The target is a tellurite resistance methyltransferase TehB-like domain-containing protein from Bacillota.

Target sequence: MKNIERYYKNTTDAKPNYTIKKFIELKIKPGNAIELGCGAGRDTVCLIKNGWNVTGIDKENVESRIAAKLETEELKQFKFLKRKFEKIELESNNLVVANFSLPFCNKNDFKKLWNKIDDSILKDGYFVGNFFGDNDEWKNTKEEMTFLTKKQVIELFENFEIIEFNEVEKDDFTGLGKMKHWHIFNVIAKKI

Starting minibinder sequence: SSRRLRSVLRSVQRLRRELRRAIRISDREEQKESIRAIRRAASRLLHRAVRATEESGGSAEAEALLDIVFDLYARVSAAANEVLTS

In silico complex, binder last:
């Protein structure tokens, strides 16, 4: 077995976020997706390998890191924009993905950002992502971030059918190794 | 208003009944269609229930009913996951 085939086998087994795993199970016909906060590219690669054309948007230049995980033909499905969410304009699309990204939007800009996301998603398109709830420990220490109540999350999806709504509340480690209390709402919703 | 809360409650009762019947439908495509319709109705009911809590000023009765609607939605979502992805 060639080292390249071995590397693809290993990267194919990488876990996407919960929301993406659940979304792929729905077997929706692929189209054009925008990913807000593409980071390490685990969701990006999963979407592309499932036939989606993905425009990744991140404030950090992560393009080459993600491209390195893709086959030559798969690169045709990937575009990247280095941009802050507060300053973007979103093209019409069939899917917006935003995992562990929207809570880091400044709370004073969040409503404007959400309206752009909502307006960008075509009828029968999807939103797939998550939000932090107001029981999250960072509510008390990161005042500029966006935290939402359960009702506020439901209200965001007025123009959608909510397909999946999963609330997680647990103590777990951050990426920096500190234990904290997490409060997360995972959502899959279809634009109506 | 109490009229809106009663309407939400009636919808909960109806969807519980519809879900129970849908789970027992033997024709696979008919079952899937029924489950999709119930999920759409449950999603609309979530929005109606949230609006009802706002209109009531967050009364204890409205909040308790909203909890019931979330429980129903969770059951519908689980059933949909079982039926539509299998």
């Amino acid at each position: 077995m060639k080292n390249i085939e071995r590397y693809y086998k290993n990267t194919t087994d990488a876990k996407p976020n919960y929301t993406i795993k659940k979304f792929i199970e729905l077997k929706i016909k692929p189209g054009n997706a925008i990913e807000l906060g593409c980071g390490a590219g685990r969701d990006t690669v999963c979407l592309i390998k499932n036939g989606w054309n993905v425009t990744g948007i991140d404030k950090e230049n992560v393009e080459s890191r993600i491209a390195a995980k893709l086959e030559t033909e798969e690169l045709k499905q990937f575009k990247f924009l280095k941009r802050k969410f507060e300053k973007i304009e979103l093209e019409s699309n069939n899917l917006v993905v935003a995992n562990f990204s929207l809570p880091f939007c400044n709370k004073n800009d969040f409503k404007k950002l959400w309206n752009k996301i909502d307006d960008s998603i075509l009828k029968d398109g999807y939103f797939v992502g998550n939000f932090f709830g107001d029981n999250d420990e960072w509510k008390n220490t990161k005042e500029e971030m966006t935290f939402l109540t359960k009702k506020q999350v439901i209200e965001l999806f007025e123009n959608f059918e909510i397909i999946e709504f999963n609330e997680v509340e647990k103590d777990d480690f951050t990426g920096l190794g500190k234990m904290k209390h997490w409060h997360i709402f995972n959502v899959i919703a279809k634009k109506i | 208003s109490s009229r809106r809360l009663r309407s939400v409650l009636r919808s909960v009762q109806r969807l519980r009944r519809e879900l129970r019947r849908a789970i027992r439908i033997s024709d696979r495509e008919e079952q899937k269609e029924s489950i999709r319709a119930i999920r759409r109705a449950a999603s609309r009911l979530l929005h109606r229930a949230v609006r009802a809590t706002e209109e009531s000023g967050g009364s204890a009765e409205a909040e308790a009913l909203l909890d019931i609607v979330f429980d129903l939605y969770a059951r519908v979502s689980a059933a949909a996951n079982e039926v539509l992805t299998s």

All structures and binding outcomes described here were computed, not measured.

The first candidate, N81Y, came out about level with the parent sequence in the prediction. Asn81, on the binder's third helix, had only grazed the target's Lys22, whereas tyrosine lay against Lys22 and Glu25 and hydrogen-bonded to the latter. The added contacts brought no clear gain, and the edit was not kept.

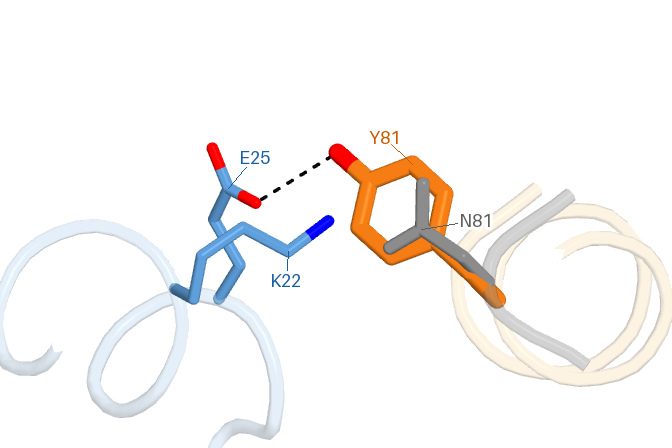
N81Y beside the target's Lys22 and Glu25, with the old side chain in gray, the new one in orange and target residues in blue. Dashes in these pictures mark polar contacts in a single prediction; the text counts only contacts that most of the models share.

L46D, E63K and L66F together fell far behind in the prediction. Leu46, on the binder's second helix, had rested on the target's Ile154, while Glu63 and Leu66, on the third, had met Lys151. The binder now docked differently: Asp46 formed salt bridges with the target's Arg65 and Lys69, Phe66 leaned on Lys69, and Lys63 had no steady partner. Charging a hydrophobic contact and reversing a salt bridge could each have disfavored the original site.

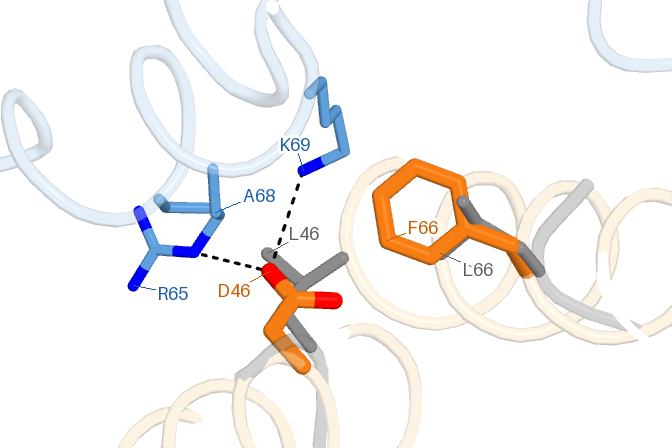
L46D and L66F near the target's Arg65, Ala68 and Lys69, with the old binder laid onto the new pose.

Combining R40Y, V50L and Y73R also put the design far behind in the prediction. The binder could no longer be placed with confidence. In the parent sequence, Arg40 had held the target's Glu161, Val50 had sat against Lys151, Ile154 and Glu155, and Tyr73 had covered Ile162 and Phe165. A charged arginine seems ill suited to that last, hydrophobic spot, but the edits could not be separated.

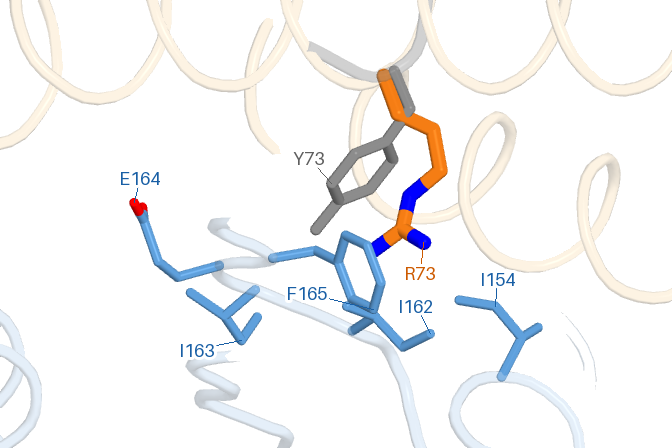
Y73R with the target's Ile154 and Ile162 to Phe165, the variant laid onto the earlier design's pose.

With F70Y, the candidate came out behind in the prediction. Phe70, on the third helix, had touched the target's Lys150, Ile154 and Phe165, and tyrosine gave up Phe165. The binder's Tyr73 also lost its hydrogen bonds to the backbone of Ile163 and Glu164. In these surroundings, the added hydroxyl may have shifted the helix against the target's strand.

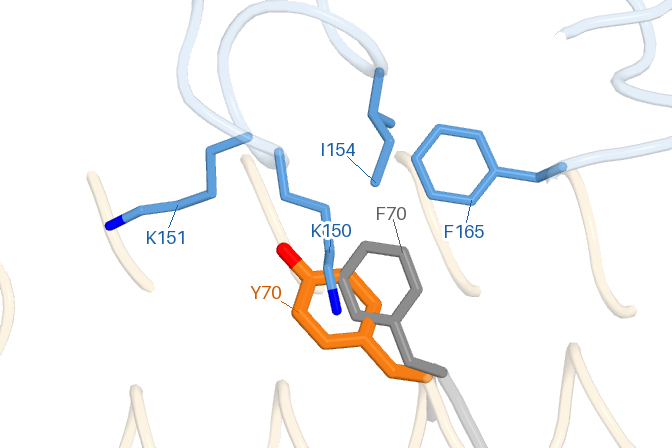
F70Y among the target's Lys150, Lys151, Ile154 and Phe165.

The prediction placed R40Q, L46I and Y73W, made together, far behind. Gln40 still touched the target's Glu161 but lacked the former backbone hydrogen bond, and Ile46 stayed on Ile154. Trp73 lay over Ile162, Glu164 and Phe165 without tyrosine's hydrogen bonds. The larger ring or the branched isoleucine may have fitted poorly, though neither was tested alone.

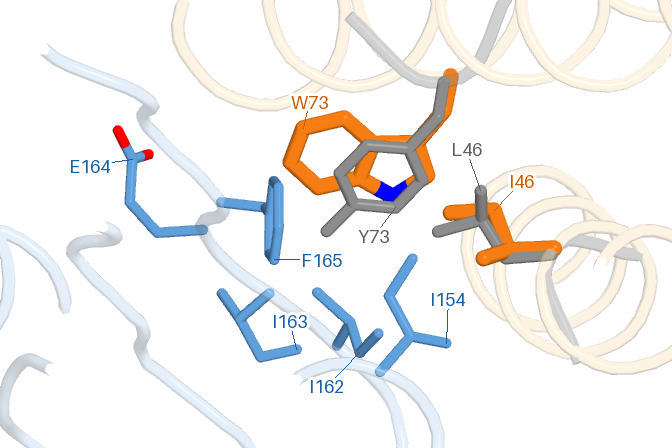
Y73W and L46I with the target's Ile154 and Ile162 to Phe165.

V50I left the design behind in the prediction. On the second helix, isoleucine kept valine's contacts with the target's Ile154 and Glu155 but lost Lys151. Farther away, the binder's Phe70 left Phe165, and Tyr73 lost its bonds to Ile163 and Glu164. Such spreading changes from one added carbon suggested that there was little spare room at position 50.

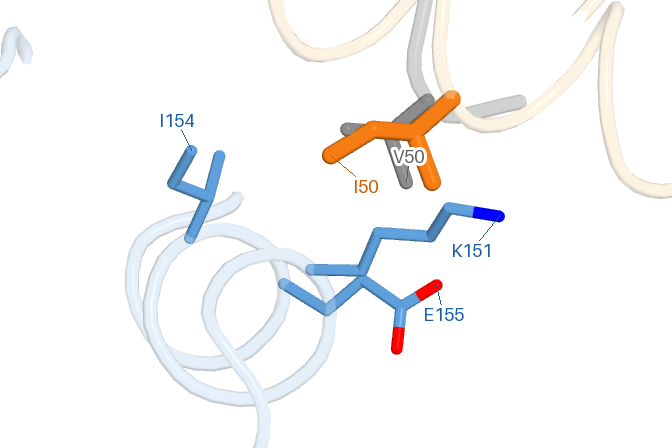
V50I against the target's Lys151, Ile154 and Glu155.

The L46A candidate came out far behind in the prediction. With the leucine that had covered the target's Ile154 cut back to a methyl group, no reliable binding arrangement emerged. This hydrophobic contact probably helped anchor the binder, and alanine was too short to supply it.

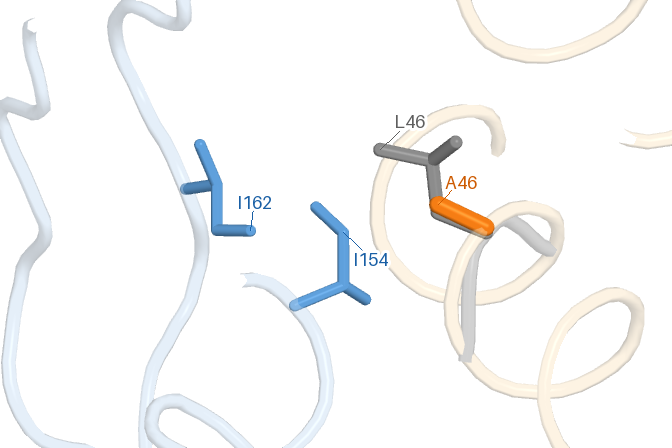
L46A near the target's Ile154 and Ile162.

L66I, Y73L and S77V, all on the third helix, finished far behind in the prediction. Neither Ile66 nor Leu73 held steadily to the target, and Val77 merely brushed Ile163 where serine had hydrogen-bonded to Glu164. The binder's Glu54 gained contact with Lys151, but Glu63 lost its salt bridge there and His47 left Phe157. Together, the aliphatic replacements seemed to loosen this helix's grip.

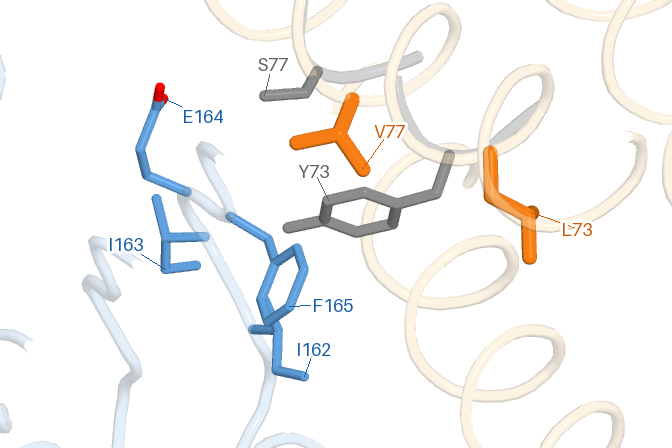
Y73L and S77V beside the target's Ile162 to Phe165.

T53M dropped the design far behind in the prediction. At this second-helix position, threonine and methionine alike made only glancing contact with the target's Lys151, but the salt bridge from the binder's Glu63 to that lysine disappeared. The longer side chain may have disturbed the pairing while adding nothing in return.

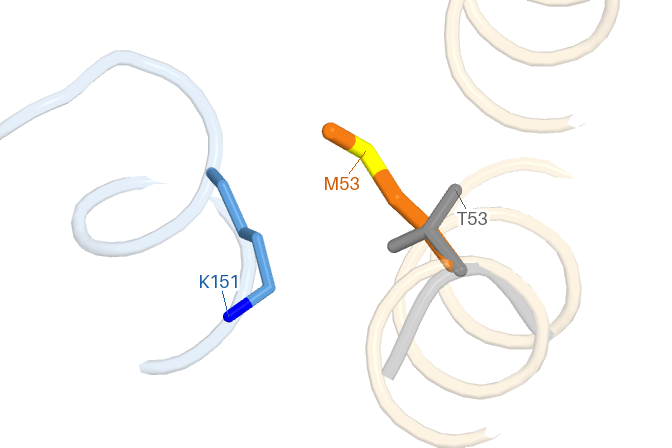
T53M next to the target's Lys151.

For R39L, the prediction again put the candidate far behind. Arg39, on the second helix, had formed a salt bridge with the target's Glu161 and lain along Ile163, while leucine hardly reached the strand. The binder's Arg40 lost its bond to Glu161, and His47 left Ile154, although it gained a bond to the backbone of Phe160. Arginine's charge and reach were both likely to matter.

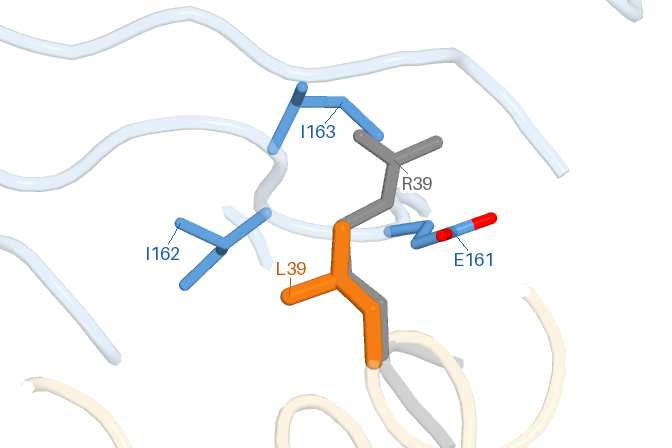
R39L beside the target's Glu161, Ile162 and Ile163.

A candidate carrying E54Q, E63D and S77M came out far behind in the prediction. Gln54 replaced a like-charge approach to the target's Glu155 with a hydrogen bond, and Asp63 preserved the salt bridge with Lys151. Met77, however, lacked serine's bond to Glu164, and the binder's Tyr73 lost its bonds to Ile163 and Glu164. Bulk at position 77 was a plausible but unisolated cause.

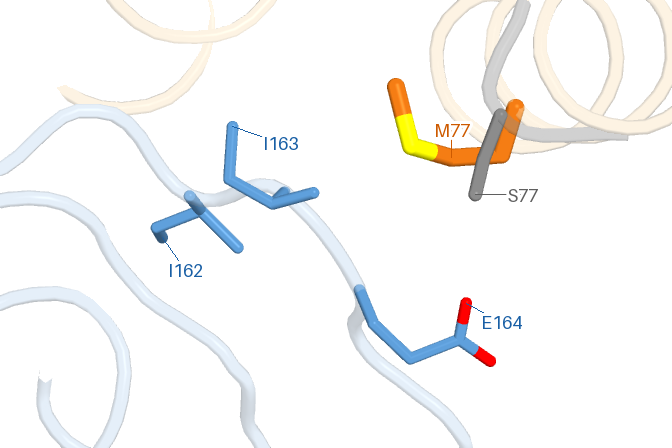
S77M near the target's Ile162, Ile163 and Glu164.

L66F on its own came out ahead in the prediction. Leucine had touched only the target's Lys151, whereas phenylalanine spread across Lys150, Lys151 and Ile154, as the binder's Phe70 gave up Ile154. The broad ring probably covered the isoleucine and the lysines' hydrocarbon stems more fully, and its earlier appearance had been confounded by charge changes. This candidate became the parent sequence.

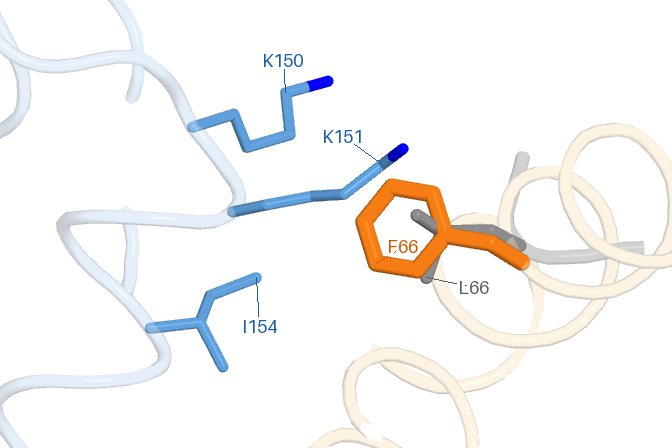
L66F against the target's Lys150, Lys151 and Ile154.

Y73F moved the design ahead in the prediction. Phenylalanine retained the contacts with the target's Ile162 and Phe165 and gave up the hydrogen bond to Ile162's backbone, all that remained of tyrosine's bonding in this parent sequence. The ring's fit apparently mattered more than the hydroxyl, which may have been costly to bury. The edit was carried forward with L66F.

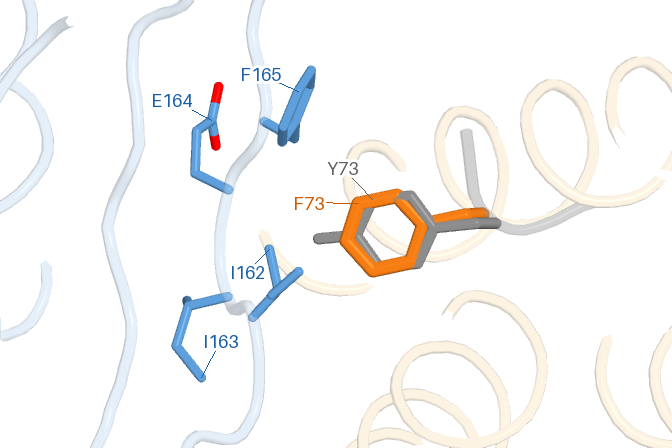
Y73F beside the target's Ile162 to Phe165.

E54K ended roughly even with the parent sequence in the prediction. On the second helix, it turned a close approach of like charges into a salt bridge with the target's Glu155. The contacts did not explain why this brought no gain, and Glu54 stayed.

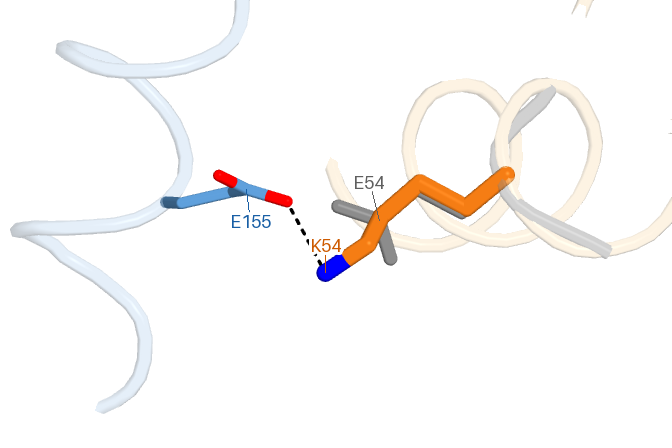
E54K next to the target's Glu155.

Together, F70Y, A74Q and N81Y came out ahead in the prediction. Tyr70 kept phenylalanine's contacts with the target's Lys150 and Phe165. Gln74 reached the backbone of Phe165 with a hydrogen bond, where alanine had had no lasting contact. Tyr81 lay against Lys22, Glu25 and Leu26 and bonded to Glu25. Singly, on the starting sequence, F70Y had trailed and N81Y had tied, so the gain could reflect Gln74, the combination or the changed surroundings. All three edits entered the parent sequence.

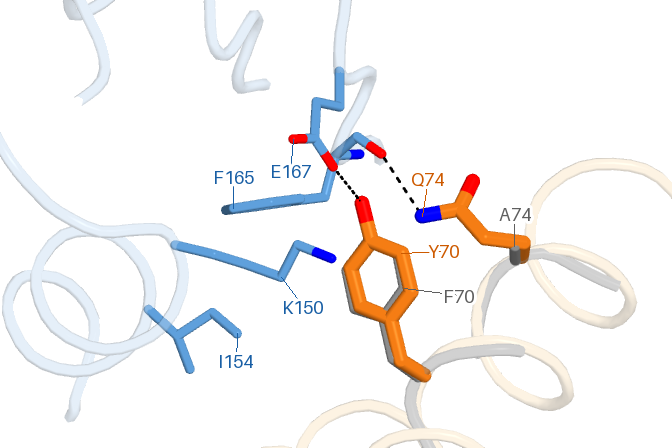
F70Y and A74Q with the target's Lys150, Ile154, Phe165 and Glu167.

R39K fell behind in the prediction. Lysine kept the charge and the contact with the target's Ile163, but bonded to the backbone of Ile162 and Ile163 instead of pairing with Glu161. The binder's Arg40 and Ser77 also lost their bonds to the strand. As with leucine, the result suggested that arginine's guanidinium group was hard to replace here.

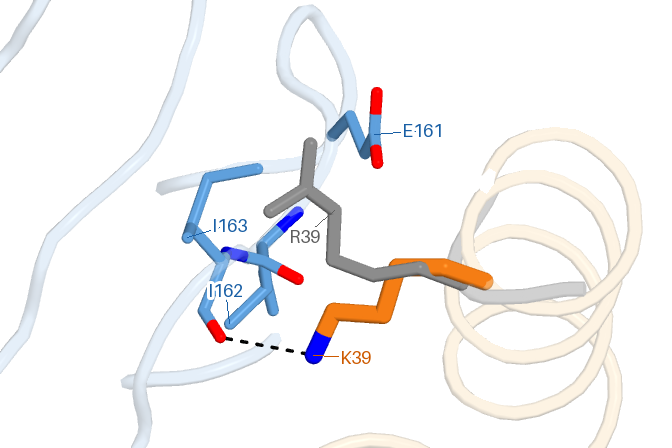
R39K beside the target's Glu161, Ile162 and Ile163.

R40Q alone made no real difference in the prediction. On the second helix, glutamine kept both the contact and the backbone hydrogen bond with the target's Glu161, so arginine's charge seemed dispensable at this position. The parent sequence was retained.

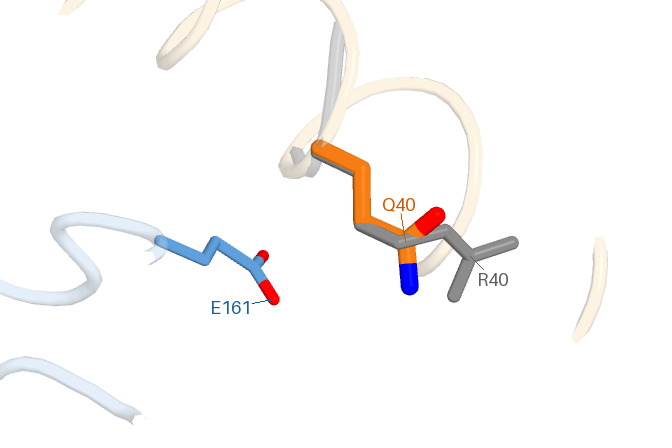
R40Q against the target's Glu161.

The best design carried L66F, F70Y, Y73F, A74Q and N81Y, all on the third helix. It came out far ahead of the start in the prediction, with a confidently modelled interface.

Final sequence: SSRRLRSVLRSVQRLRRELRRAIRISDREEQKESIRAIRRAASRLLHRAVRATEESGGSAEAEALFDIVYDLFQRVSAAAYEVLTS

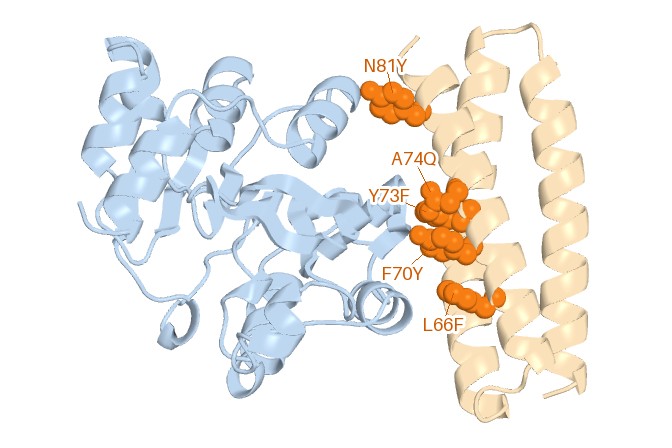
The final complex, with the target in pale blue, the binder in pale orange and side chains that differ from the start as orange spheres.

Overall, the predictions favored closely fitted hydrophobic cover of the target's Ile154, Ile162 and Phe165 and the stems of Lys150 and Lys151. On the binder, that meant leucine at 46, a compact valine at 50 and phenylalanines at 66 and 73. Around this core, they favored Arg39 pairing with the target's Glu161, and Glu63 with Lys151 beside a small Thr53. The binder's Ser43, His47 and Ser77 hydrogen-bonded to the target's backbone, though none was varied alone. Tyr70, Gln74 and Tyr81 were favored as a set, extending the interface to the target's Lys22, Glu25 and Leu26, while positions 40 and 54 tolerated glutamine and lysine respectively.

The predictions argued against shrinking Leu46, enlarging positions 50 or 53, and replacing Arg39, even with lysine. Less certainly, because the edits came in groups, they disfavored charge at 46, a positive residue at 63, arginine, leucine or tryptophan at 73, and hydrophobic replacements for Ser77.